Side-chain swaps in a minibinder for a hydrogenase maturation protease

The target is a hydrogenase maturation protease from Chloroflexota, or possibly one domain of it.

Target sequence: MEDCKTPSSFFVMNDVLLIGYGNPLRGDDGIGWAVAERMAEGKTAVSMQTITQHQLLPEHAEPISQAKLVIFVDAAVGETPGAIQCEPVQPIPPQPGAFTHHLTPAGLLSMAQDVFDHCPPAYLFTIIGAAFEFSEEISPLLQQKLPELLEKIEAVAG

Starting binder sequence: GRRRRTLIFLRDYLLRLRRLYEAADTDSEEVLENFRIQVASVLRFMMKVATDPRDRRAAREIYERIEEIPIDEAIARAEAILEDAEAQ

Computed backbone of the complex, before any changes:
Amino acid sequence: MEDCKTPSSFFVMNDVLLIGYGNPLRGDDGIGWAVAERMAEGKTAVSMQTITQHQLLPEHAEPISQAKLVIFVDAAVGETPGAIQCEPVQPIPPQPGAFTHHLTPAGLLSMAQDVFDHCPPAYLFTIIGAAFEFSEEISPLLQQKLPELLEKIEAVAG
Amino acid sequence: GRRRRTLIFLRDYLLRLRRLYEAADTDSEEVLENFRIQVASVLRFMMKVATDPRDRRAAREIYERIEEIPIDEAIARAEAILEDAEAQ
Repeated sequence: MEDCKTPSSFFVMNDVLLIGYGNPLRGDDGIGWAVAERMAEGKTAVSMQTITQHQLLPEHAEPISQAKLVIFVDAAVGETPGAIQCEPVQPIPPQPGAFTHHLTPAGLLSMAQDVFDHCPPAYLFTIIGAAFEFSEEISPLLQQKLPELLEKIEAVAG
Repeated sequence: GRRRRTLIFLRDYLLRLRRLYEAADTDSEEVLENFRIQVASVLRFMMKVATDPRDRRAAREIYERIEEIPIDEAIARAEAILEDAEAQ
């Protein structure tokens, strides 16, 4: 009956977890890293933790399960560079034997739910990149769009 | 249950990683490091979720030596840990 000693309270956070992923050495594919860096520097009313990585990893399932809200940020390829999209993400179990081993936000949410018993609300922000050649800098276009992207992310987080 | 299907997915994840490694350009340190990070992530996951202390210890031993172990060996040992955990 007495549960004041259970560690369950450390699994419930008031924090937003932002995961920016992509290759920061490939131009606009680094936009998620740039977003994460800016969010880590900013002062916000919402506690925010950031993760940056080249791709989503199985180990991300645990911090996802501990977050109040998860925001994924990635570049996309498409016809309108600079276009920003925000979509809610639901857990979708990956299919065994399908050999689509690209770990997606939906698959990672499913792992959090399946193994850690909690899947928070999640959003995927994407922005269509203009340039993906070797460069440690995001393109001038995405630099111009970055304030809008950050504002939209904070609106979802706040 | 749901835990078991995640473990099965991770075994399939490692199988694909091994196939990609067999085809990869092993002269690139960036490429090798990316493989190492992915294997290490599975090991760290298993350190948290394996119910058998022997599986957790095996995962930790490989993880702590991940920079020293050949990548194909690390993948194979991670696969074995997942297979044992699935049998739990």

All structures and outcomes described here are computed, and none comes from an experiment.

Q: Ile37, in the binder's second helix, rests against the target's Leu57. What does Ile37Tyr do?

A: The swap is predicted to be very harmful. Tyr37 finds no lasting partner, and the binder's first helix loses its hold on target Pro96 and Gly97. The long ring probably cannot fit where the compact isoleucine sat. The starting sequence remains the working design.

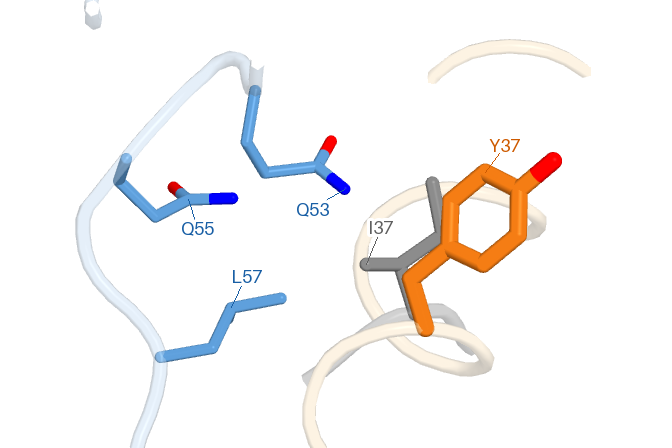
Ile37Tyr near target Gln53, Gln55 and Leu57, with the old side chain gray, the new one orange and target residues blue. In every panel, a dashed line is a polar contact in that particular model; the discussion ignores those that don't recur across predictions.

Q: Further along the second helix, Phe45 lies against target Met111, Val115 and Phe116. How does Phe45Val fare?

A: This one is predicted to be helpful, and it joins the working design. Val45 keeps Met111 and meets Pro58, while binder Arg2 gains a salt bridge to target Asp117. A smaller hydrophobic group may let the helices settle more comfortably.

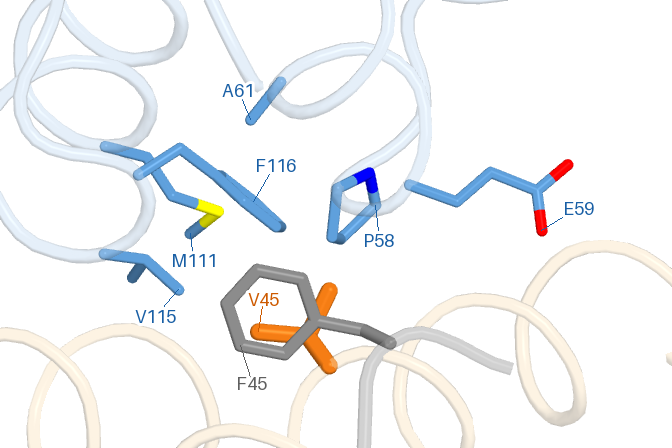
Phe45Val with target Pro58, Met111, Val115 and Phe116.

Q: In the first helix, Asp12 hydrogen-bonds to the backbone of target Gly97. What follows from Asp12Arg?

A: The variant is predicted to be severely harmful and is dropped. Arg12 leans on Pro96 without making that bond, and the second helix loses contact with target Gln55 and Leu57. Aspartate can accept a hydrogen bond from a backbone NH and arginine cannot, which may explain the loss.

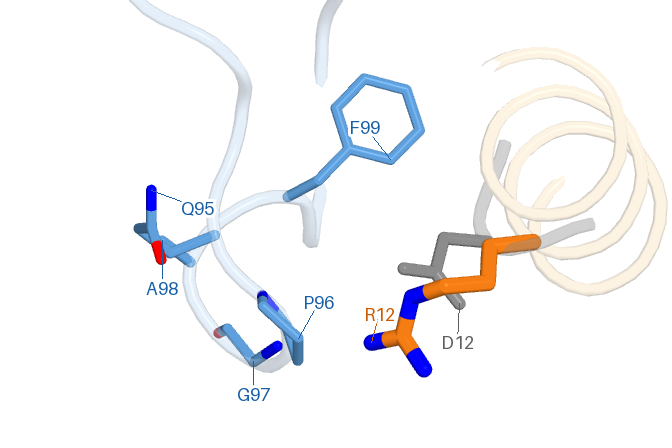
Asp12Arg beside target Pro96, Gly97 and Phe99.

Q: Suppose Asp12Arg comes with Ile37Leu and Ala40Lys. Asp12 holds target Gly97, Ile37 touches Leu57, and Ala40 has no regular partner. What happens?

A: Together they are predicted to be very harmful, and none is kept. Arg12 only grazes Pro96 and Phe99, Leu37 meets Gln53 and Leu57, and Lys40 stays unengaged. Asp12Arg was costly alone and could account for the result, so we learn little about its companions.

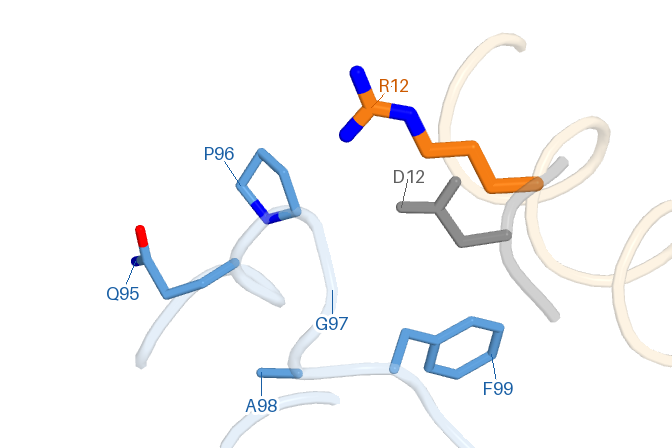
Asp12Arg in the combined variant, with target Pro96, Gly97 and Phe99.

Q: Ser41, in the second helix, nestles against target Leu57 and Glu59 and hydrogen-bonds to the Glu59 backbone. What about Ser41Asp?

A: It is predicted to be highly harmful, so serine stays. The variant cannot be placed reliably on the target, leaving no new contacts to describe. A negative charge pressed close to Glu59 is a plausible cause.

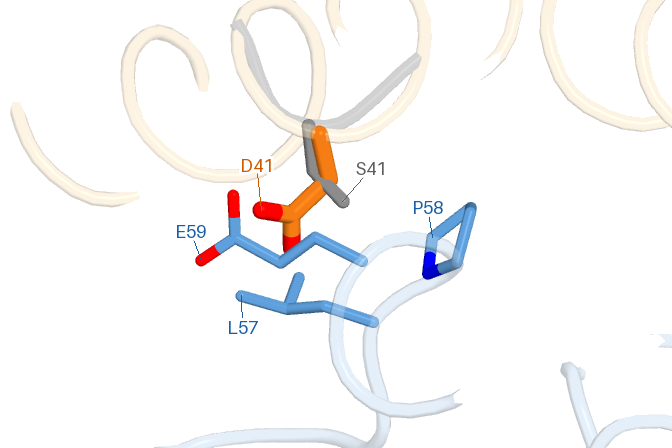
Ser41Asp laid onto the earlier design's pose, with target Leu57, Pro58 and Glu59.

Q: Take the same Ser41, with its bond to the target's Glu59 backbone. How does Ser41Gly compare with the working design?

A: Glycine too is predicted to be very harmful and is rejected. It just brushes Pro58 and Glu59, and binder Ile37 lets go of Leu57. Since glycine adds neither charge nor bulk, the serine hydroxyl itself seems to matter, though glycine may also loosen the helix.

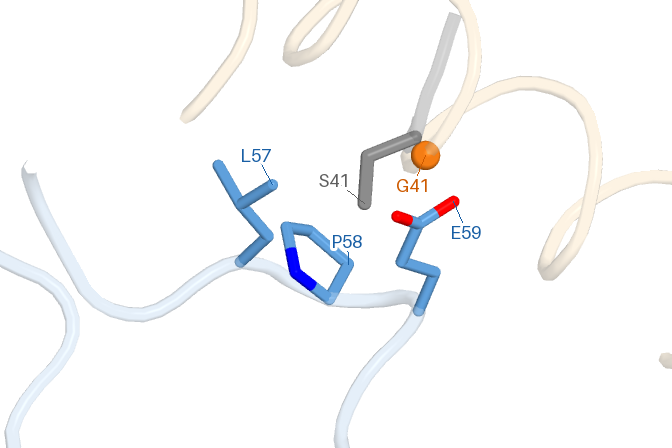
Ser41Gly next to target Leu57, Pro58 and Glu59.

Q: Its neighbor on the binder, Val42, makes only glancing contact with target Pro58. What comes of Val42Ala?

A: Alanine is predicted to be helpful and enters the working design. It touches Pro58 just as lightly, and binder Leu10 loses its contact there, so the contacts do not explain the gain. Alanine's preference for helices may contribute.

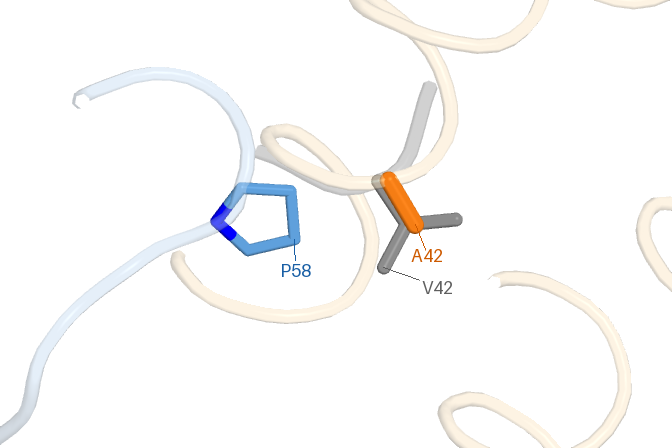
Val42Ala and target Pro58.

Q: Phe9, in the first helix, sits among target Pro94, Leu103 and Met111. What is the effect of Phe9Glu?

A: The swap is predicted to be harmful, and Phe9 is retained. Glu9 hydrogen-bonds to Ser110 and still touches Met111, but it gives up Pro94 and Leu103 and lies near the negative Asp114. One polar bond probably cannot repay the lost hydrophobic packing and the repulsion.

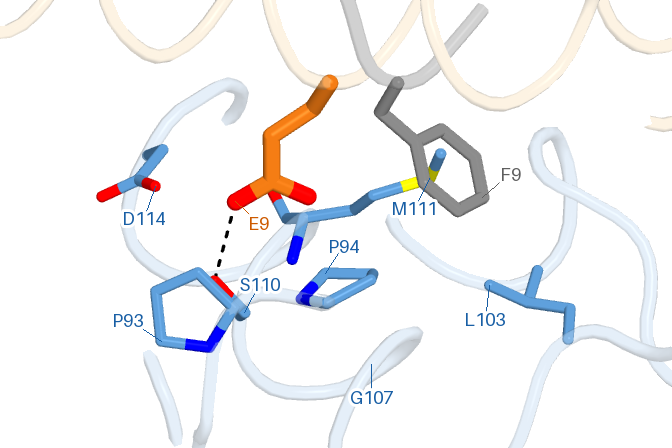
Phe9Glu among target Pro94, Leu103, Ser110, Met111 and Asp114.

Q: Also in the first helix, Tyr13 touches target Pro58, Leu15 touches Phe99, and Arg16 bonds to the backbone of Thr100 and His101. What do Tyr13Val, Leu15Gly and Arg16Tyr do together?

A: This set is predicted to be strongly harmful and goes no further. Val13 and Gly15 no longer hold the target, and Tyr16 lies against Phe99 without arginine's hydrogen bonds. Lost packing, lost bonds and a glycine within a helix could each contribute, and this variant cannot separate them.

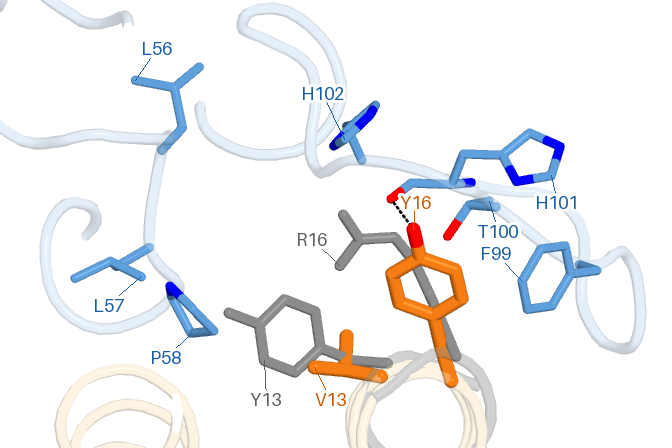
Arg16Tyr and Tyr13Val with target Pro58, Phe99, Thr100 and His101.

Q: Binder Leu7 has no lasting target contact, Arg19 skims target Phe99, and Arg44 skims Glu59 and Glu62. What of Leu7Gln, Arg19Glu and Arg44Lys?

A: The combination is predicted to be helpful, and the working design takes all three. Gln7 and Glu19 do not engage the target, while Lys44 forms a salt bridge with Glu59. Binder Ser41 adds a hydrogen bond to Glu59, and Leu10 returns to Pro58. A better fit around Glu59 is a reasonable guess, but no single swap can claim the credit.

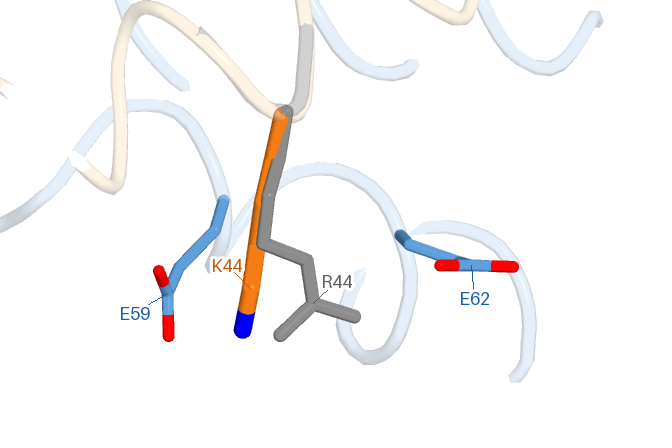
Arg44Lys with target Glu59 and Glu62.

Q: Val49, late in the second helix, contacts target Val115. How does Val49Tyr turn out?

A: Tyrosine is predicted to be very harmful here, so Val49 remains. Tyr49 makes no stable contact, binder Lys48 also leaves Val115, and the bond from Asp12 to target Gly97 disappears. The ring may be too large for this spot, shifting the whole binder.

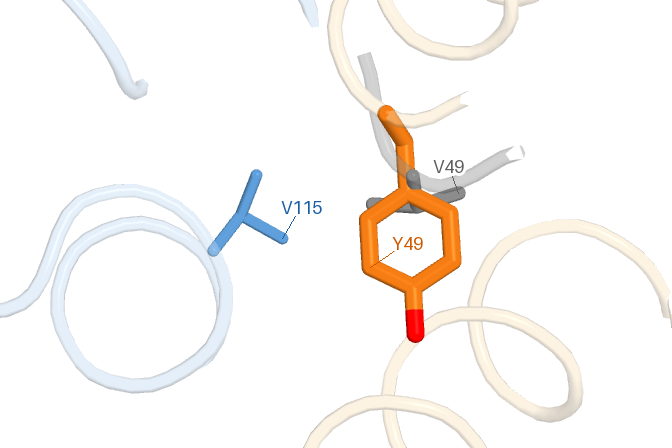
Val49Tyr beside target Val115.

Q: Binder Leu10 touches target Pro58, Asn34 hydrogen-bonds to Gln55, and Ser41 bonds to Glu59. What results from Leu10Ser, Asn34Leu and Ser41Leu?

A: The trio is predicted to be severely harmful and is discarded. No dependable bound arrangement emerges. Losing the Ser41 hydroxyl would fit the earlier results at that position, but the other swaps also remove groups that met the target, so the cause stays open.

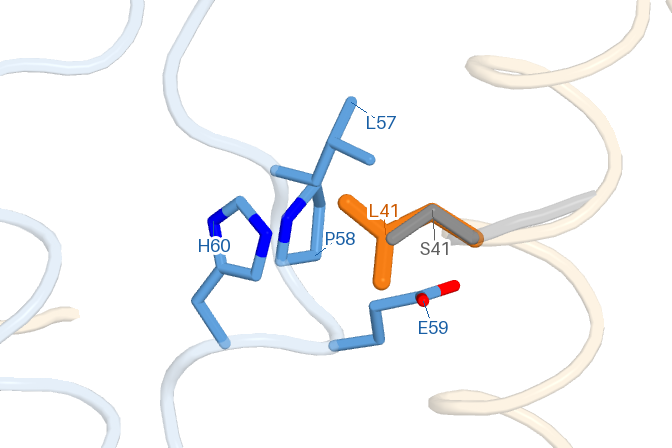
Ser41Leu laid onto the earlier design's pose, with target Leu57, Pro58, Glu59 and His60.

Q: The binder's Lys44 lies along target Glu59 and forms a salt bridge with it. What does Lys44Tyr change?

A: It is predicted to be harmless but brings no clear gain, so the working design keeps lysine. Tyr44 lies against Glu59 and Glu62 and hydrogen-bonds to the latter. These contacts may offset the lost salt bridge, which suggests that a positive charge is optional here.

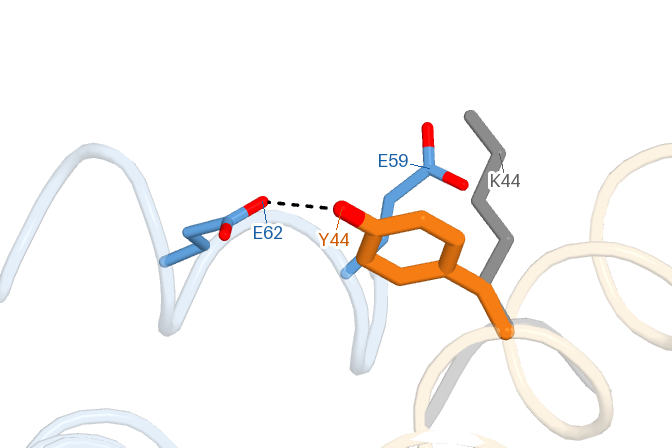
Lys44Tyr with target Glu59 and Glu62.

Q: Near the start of the first helix, Arg5 touches target Pro93 and pairs with Asp114. What happens with Arg5Glu?

A: Reversing the charge is predicted to be harmful, and Arg5 stays. Glu5 sits close to Asp114, and binder Arg2 loses its salt bridge to Asp117. Repulsion has probably replaced attraction at this acidic patch, and new backbone hydrogen bonds nearby do not appear to compensate.

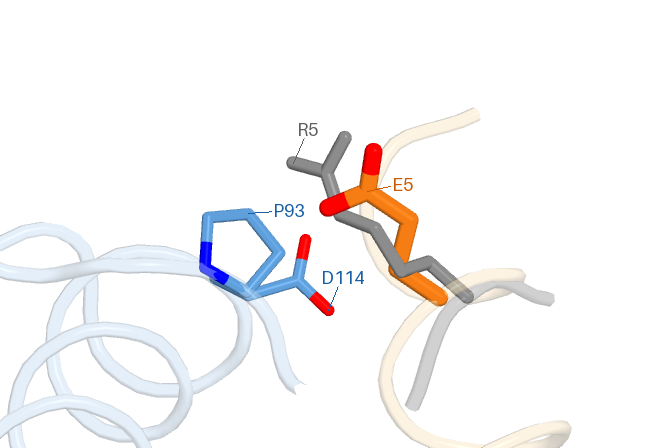
Arg5Glu near target Pro93 and Asp114.

Q: Asn34, early in the second helix, hydrogen-bonds to target Gln55. What is the outcome of Asn34Ala?

A: The variant is predicted to be harmful and is set aside. Ala34 has no partner, and binder Gln38 also slips off Gln55. The asparagine amide seems to secure this end of the helix in a way that a methyl group cannot.

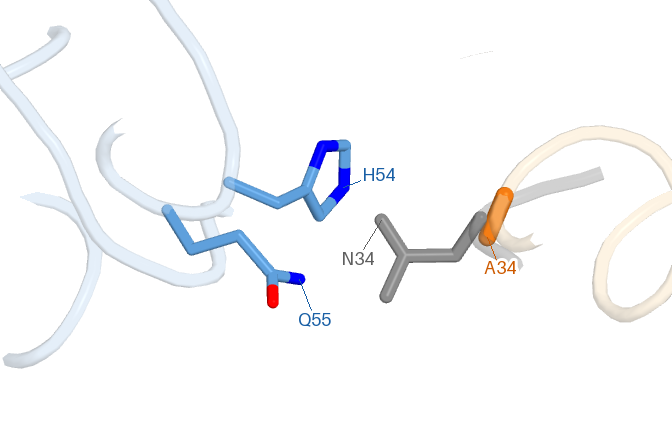
Asn34Ala with target His54 and Gln55.

Q: The binder's Val45 fits against target Pro58 and Met111. How does Val45Thr do?

A: Threonine is predicted to be harmful, so valine is kept. Thr45 still touches Pro58 but loses Met111, and binder Lys48 moves from Val115 to a salt bridge with Glu62. Threonine has nearly valine's shape, so the likely problem is a hydroxyl in hydrophobic surroundings.

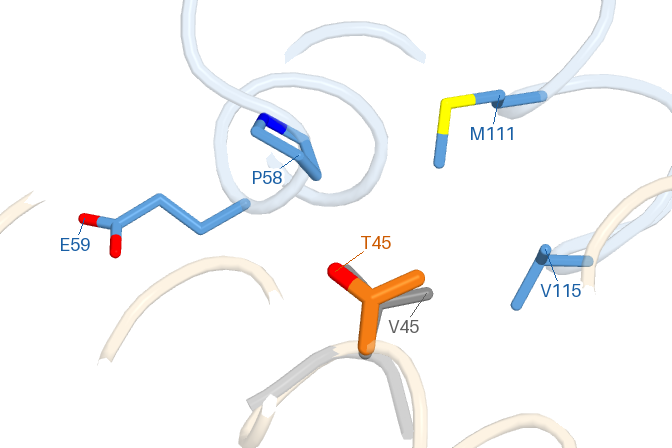
Val45Thr with target Pro58, Glu59, Met111 and Val115.

Q: Arg11, in the first helix, has no consistent contact with the target. What does Arg11Leu bring?

A: This swap is predicted to be harmless, with no real advantage, and it is not adopted. Leu11 is equally unengaged, probably because the position lies outside the binding face.

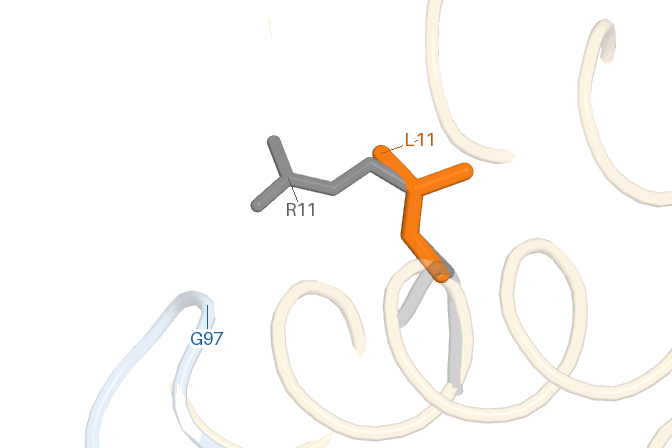
Arg11Leu and target Gly97.

The best design overall is the working design carrying Leu7Gln, Arg19Glu, Val42Ala, Arg44Lys and Phe45Val. It is predicted to be a large improvement on the start, and its interface is modelled with confidence.

Final binder sequence: GRRRRTQIFLRDYLLRLRELYEAADTDSEEVLENFRIQVASALKVMMKVATDPRDRRAAREIYERIEEIPIDEAIARAEAILEDAEAQ

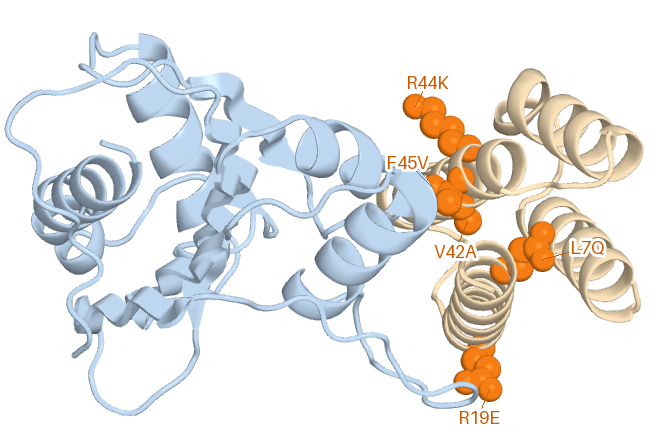
The final complex, with the target pale blue, the binder pale orange and side chains that differ from the start as orange spheres.

What does this target want from a binder? The predictions favor a hydrophobic center with closely matched side chains. Binder Phe9 covers target Pro94, Leu103 and Met111, while compact residues serve at 37, 45 and 49: isoleucine against Leu57, valine against Pro58 and Met111, and valine against Val115. Alanine is preferred to valine at 42. Binder Leu10 and Tyr13 also meet Pro58, Leu15 meets Phe99 and Arg16 bonds to His101, although none of these was changed alone.

Around that center, the predictions favor short polar side chains that make specific hydrogen bonds: binder Asp12 to the target's Gly97 backbone, Asn34 to Gln55, and Ser41 to Glu59. They also favor a positive residue at binder position 5, facing target Asp114. There is more freedom at 44, where lysine and tyrosine do about equally well, and at 11.

The predictions argue against aromatic rings at binder positions 37, 45 and 49, a polar group at 45, and negative charges at 5, 9 or 41, beside the target's own acids. Above all, they favor leaving Asp12 and Ser41 in place, since every variant that replaced either fared far worse.